Student: The target is a phage tail protein: MSETAAWSYTNVATVYPRVYDDWNSTWTTGTPYLIDCTWTANNEVAVDASGKEFTTNLIFFTELKRNGIDATMPKRDWYIARGDTTAQADPLKAGANVIKAVTEWDMSPFGEEPDYKILT
The starting minibinder is: MSPKLRAVLEKFRQLFGGDEPEILQVVLDKLEEIEREARRRGEEINKKVAMPKAKEAGAEFLIRRARNQ

Computed backbone of the complex, before any changes:
């Protein structure tokens, strides 16, 4: 666990993957997982992966770890909810937001692994 | 500057900054920006968010400085 994670990433969020079901030709929700993070409710103008501007709702700050163990990289169009909502399989009922972008920040100047922002 | 942000600055100095004035000034400027924004919104300072934002600003400065050598 980095020094930044010990100071800052003392909360958890629940990520809900989107998984394509080839059998039914539809998108379903994968198994949700937790990440250690912090967040802010900040309406900022940001750019999504396709270059379009949007206004953020929640921004999650994380190293993409859970209790020191690497977590799966979230992707655009997945869902994320504040807190541990793993008991609820439906991200909409969990109050999750759609992930608009995931931004990586190089922390190697400080000898640390990258930080990530998950924009919703 | 609020005590919460002074704590962030001191922790950043201990972990990453030492006594390099350019990096510490960049971080100080960022923390003052965070404080102004919080006051404008009527929100309490969130020191957990302030640290990664300060690190982003410091890392960006160091990367730009290295490119300009």

Tutor: All structures and binding outcomes here are computational predictions, and none has been measured.

Student: Binder L15, in a loop, rests against target E3. What does L15F do?

Tutor: It is predicted to be neutral, so the starting design remains the incumbent, the best so far. F15 meets the same E3, and the ring seems to add nothing.

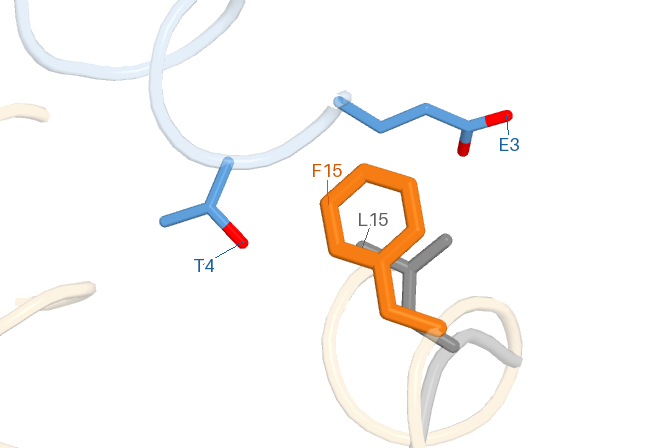
L15F near target E3 and T4, with the old side chain gray, the new one orange and target residues blue. In every panel, a dashed line is a polar contact in that particular model; only those that persist from model to model count as bonds in the text.

Student: How about E43I with A59E? Binder E43, in a loop, has no stable contact, while A59 in helix 3 lies against target F110.

Tutor: The mutant scores far below the incumbent and cannot be placed reliably on the target. A charge beside the hydrophobic F110 may be costly, though E43I could contribute.

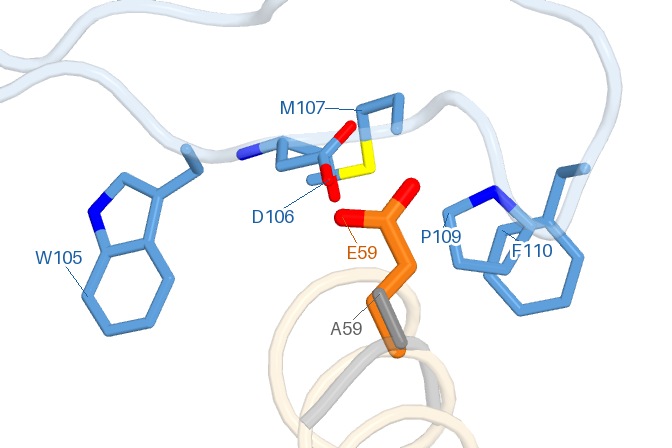
A59E overlaid on the earlier pose, with target W105, M107 and F110.

Student: E60 in helix 3 only grazes target W105. What about E60R?

Tutor: Predicted binding is about the same, and the incumbent stays. R60 lies against W105, but binder I63 loses target P109, so the changes may cancel.

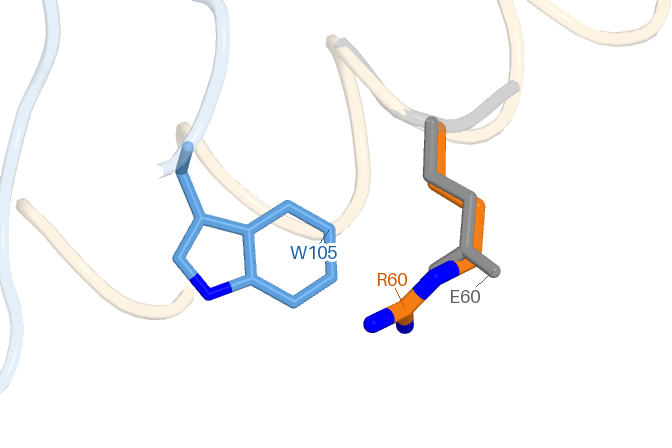
E60R beside target W105.

Student: In helix 1, V8 brushes target W7 and F12 packs against target F110. And V8Q with F12E?

Tutor: The modelled interaction gets much weaker, with no dependable pose. Both substitutions put polar groups near aromatic rings, probably a poor match, but their effects cannot be separated.

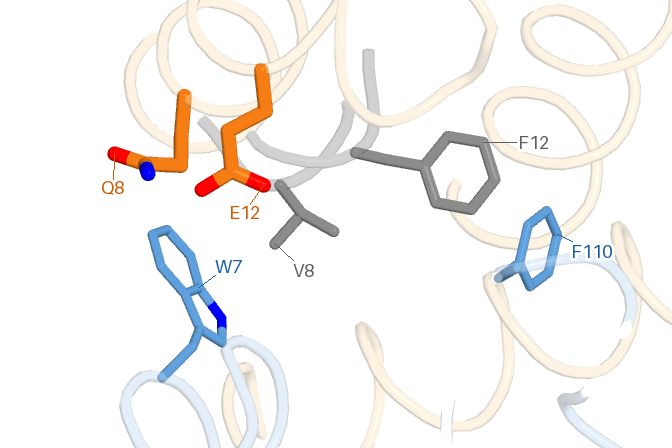
V8Q and F12E overlaid on the earlier pose, with target W7 and F110.

Student: E56 in helix 3 packs and hydrogen-bonds with target W105, and forms a salt bridge with target K117. What happens with E56N?

Tutor: This substitution alone is predicted to be strongly deleterious, leaving the pose uncertain. Asparagine is shorter and uncharged, so glutamate's reach and negative charge probably matter here.

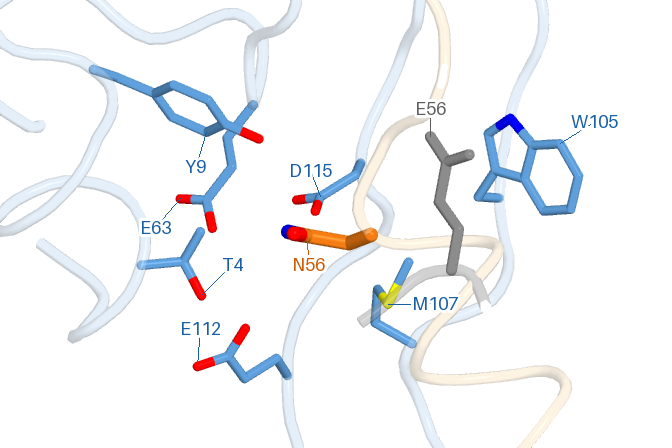
E56N overlaid on the earlier pose, with target residues including Y9, W105 and M107.

Student: What about V8G with G58Y? V8 skims target W7, and G58 in helix 3 skims target F110.

Tutor: The pair is predicted to destabilize the complex greatly, and no reliable pose emerges. Glycine may loosen helix 1, or tyrosine may not fit where there was no side chain.

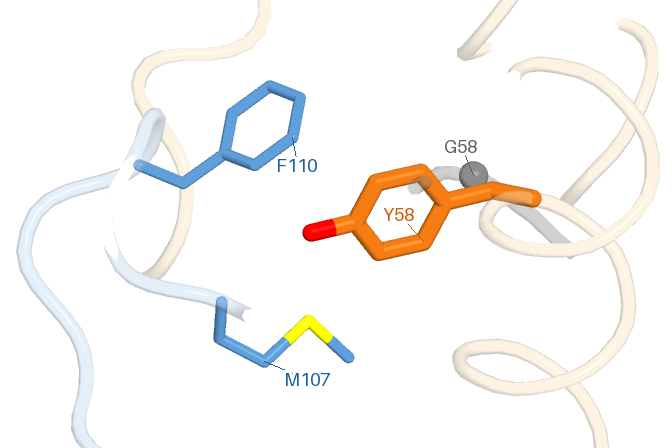
G58Y near target M107 and F110.

Student: And E43Q with G58E, at the loop position without steady contacts and that same glycine near target F110?

Tutor: This mutant is predicted to bind more weakly, again without a trustworthy pose. Position 58 may need to stay small, although neither replacement there comes alone.

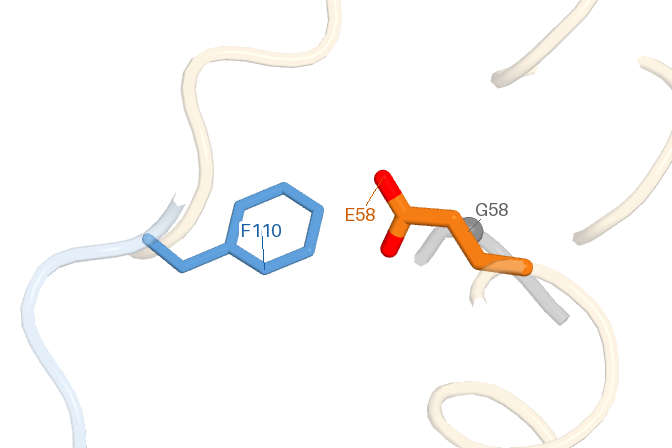
G58E near target F110.

Student: K47 in helix 3 packs against target W7 and hydrogen-bonds to it through the backbone. How does K47P fare?

Tutor: It scores above the incumbent and replaces it. P47 keeps the packing on W7 without the hydrogen bond. Binder F16 and M51 gain target T4, and I23 gains target F110, while K48 loses target T38. Proline often suits the start of a helix and may steady this one.

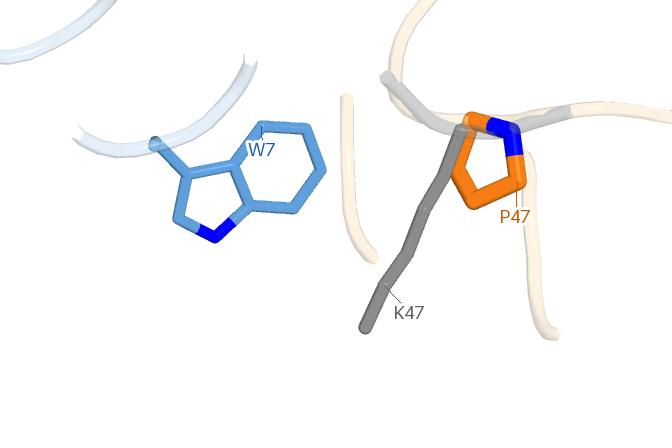
K47P beside target W7.

Student: Loop residue F16 now touches target T4, F110 and E112, and E60 still grazes target W105. What of F16L with E60L?

Tutor: Together they are predicted to stabilize the complex, and both carry forward. L16 keeps only F110, and L60 hardly meets W105. Binder L15 shifts from target E3 to E112, and E56 hydrogen-bonds to W105. A smaller residue may let the loop settle, but either substitution could be responsible.

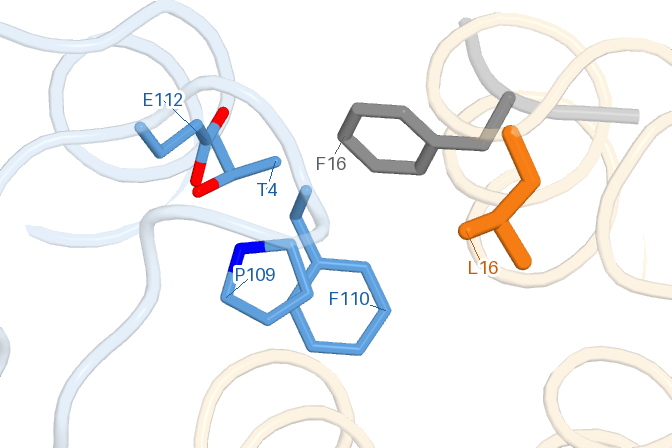
F16L with target T4, F110 and E112.

Student: P47 sits against target W7, and M51 in helix 3 against target T4, W7 and S8. What do P47T and M51F do?

Tutor: The mutant scores far below the incumbent. T47 leaves W7 and only brushes S8, while F51 keeps T4 and W7 but loses S8. Removing proline may hurt, or a rigid ring may fit less well than flexible methionine.

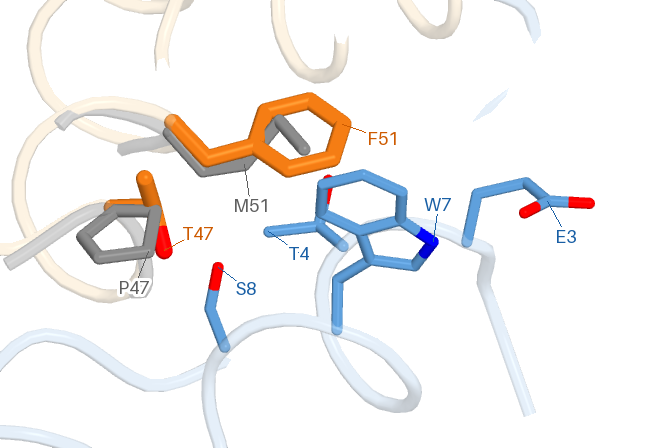
P47T and M51F with target T4, W7 and S8.

Student: F12 contacts target F110, while K48 in helix 3 packs against target S8 and hydrogen-bonds to T10. How about F12R with K48L?

Tutor: Predicted binding is much weaker, and the pose becomes uncertain. Arginine gives up an aromatic pairing and leucine's side chain cannot hydrogen-bond, so either could explain it.

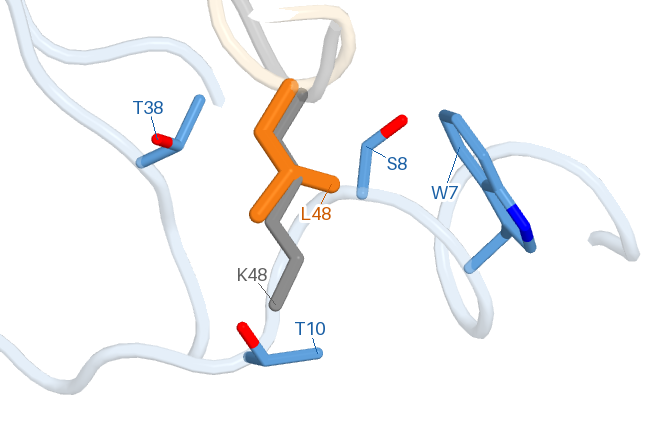
K48L overlaid on the earlier pose, with target S8, T10 and T38.

Student: Q14 in helix 1 just reaches target E3, and M51 covers target T4, W7 and S8. And Q14A with M51E?

Tutor: They are predicted to be strongly deleterious. A14 has no lasting contact. E51 retains W7 and hydrogen-bonds to S8 but loses T4, and binder V8 and P47 come off W7. A charge may disrupt the hydrophobic cluster around that ring, though Q14A could share the blame.

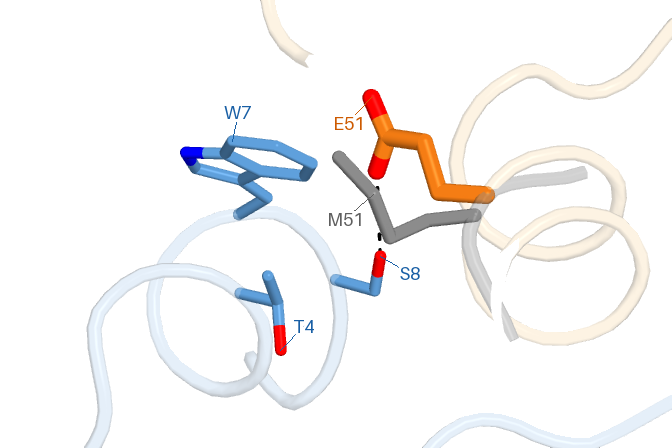
M51E with target T4, W7 and S8.

Student: What does K48G do alone, given the lysine's contacts with target S8 and T10?

Tutor: The modelled interaction gets weaker. G48 only skims target W7, S8 and T38, the T10 hydrogen bond is gone, and binder M51 loses S8. The lysine side chain seems useful, and glycine may also loosen the helix.

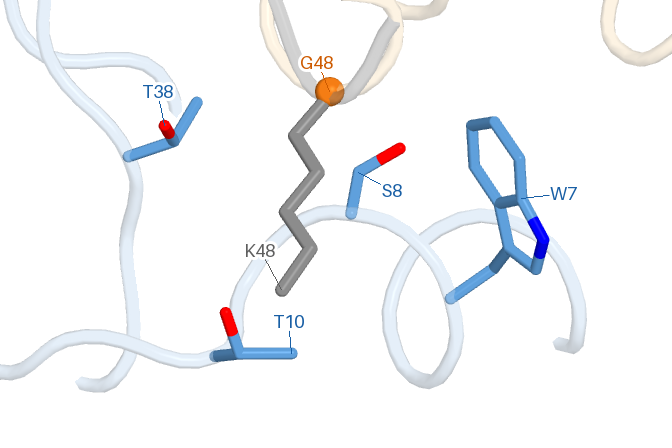
G48 in place of K48, with target W7, S8, T10 and T38.

Student: What about P47K with K48R, changing the proline against target W7 and the lysine against target S8 and T10?

Tutor: That mutant is predicted to bind far more weakly. Yet K47 still meets W7, and R48 keeps S8 and T10 while adding a hydrogen bond to the W7 backbone. Binder E56 loses its hydrogen bond to target W105, but the contacts hardly explain so large a drop. Undoing the helpful proline probably contributes.

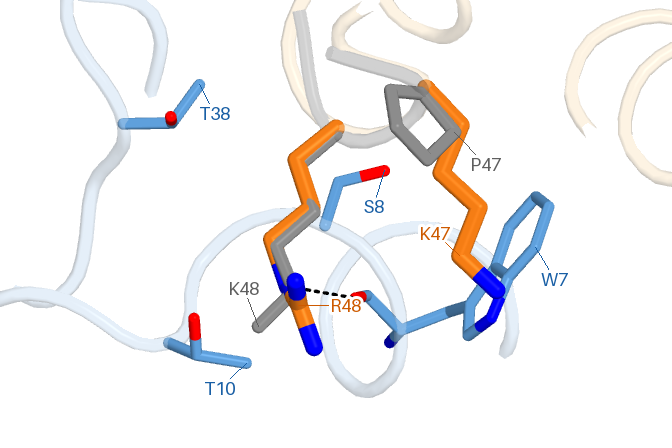
P47K and K48R with target W7, S8 and T10.

Student: K11 in helix 1 has a salt bridge with target E3 and packs against W7, and A59 now touches target W105. How do K11H and A59W fare?

Tutor: They score below the incumbent. H11 touches E3 and hydrogen-bonds to target T4, but loses the salt bridge and W7. W59 spreads over target T103, W105 and M107, while binder E56 loses its hydrogen bond to W105. Losing lysine may outweigh the added packing, or tryptophan may be too bulky.

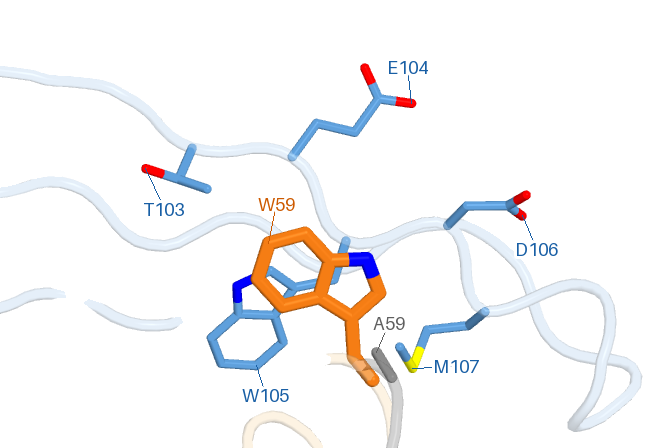
A59W with target T103, W105 and M107.

Student: And A59Y with I63Q? Both sit in helix 3, A59 against target W105 and I63 barely reaching it.

Tutor: This mutant is predicted to bind more tightly and becomes the incumbent. Y59 packs against target W105 and D106, Q63 makes no steady contact, and binder K55 gains packing with target W105 and D115. Tyrosine plausibly suits this partly aromatic, partly polar patch, though I63Q may help too. The E56 hydrogen bond to W105 disappears here as well, so it seems dispensable.

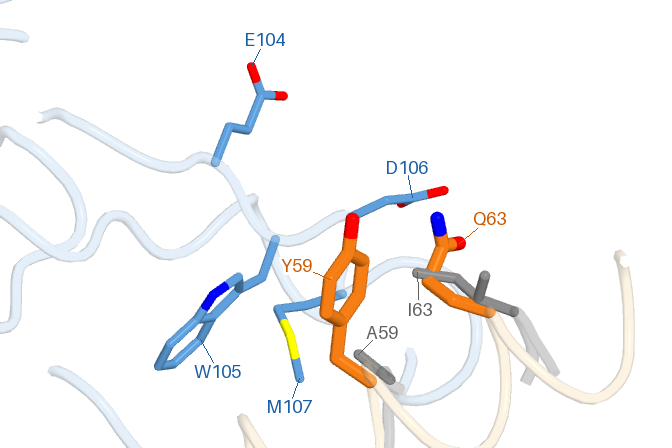
A59Y and I63Q with target W105, D106 and M107.

Student: Loop residue L16 rests against target F110. What does L16P do?

Tutor: It is predicted to be beneficial and is kept. P16 holds on to F110, binder L62 gains F110 and K53 gains target F61, while K55 loses its packing with target W105 and D115. Proline may stiffen the loop in a useful shape.

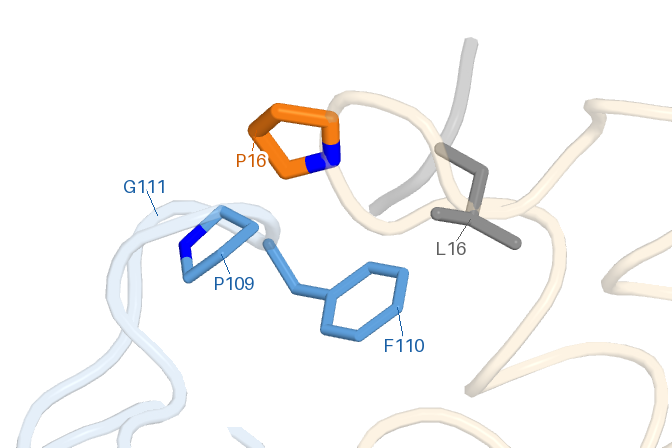
L16P with target P109, F110 and G111.

Student: Which design comes out best overall?

Tutor: The one carrying F16P, K47P, A59Y, E60L and I63Q. It scores far above the start, and its interface is modelled with confidence: MSPKLRAVLEKFRQLPGGDEPEILQVVLDKLEEIEREARRRGEEINPKVAMPKAKEAGYLFLQRRARNQ

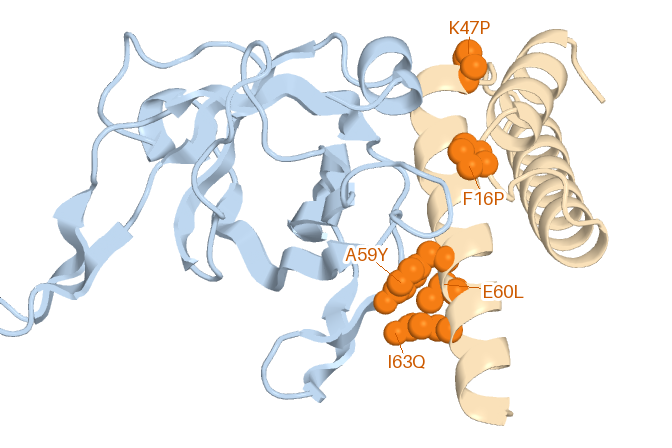
The final complex, with the target pale blue, the binder pale orange and the changed side chains as orange spheres.

Student: So what does this target want from a binder?

Tutor: The predictions favor mostly nonpolar cover for its aromatic residues. Binder V8, K11, P47 and M51 surround target W7. Binder F12, L15, P16, I23 and L62 gather on target F110. Binder P52 and K53 meet target F61, and Y59 meets target W105.

They also favor keeping the long charged side chains: binder E56 for target K117, and K48 for target T10. Binder K55 bridges to target E112 and D115, though no mutant tests it. Proline is favored at binder positions 16 and 47, and tyrosine at 59, at least alongside Q63.

Avoid shortening E56 to asparagine or stripping K48 to glycine. On the less certain evidence of paired substitutions, also avoid charges at 12 and 51, glutamate at 59, polar residues or glycine at 8, and larger residues at 58.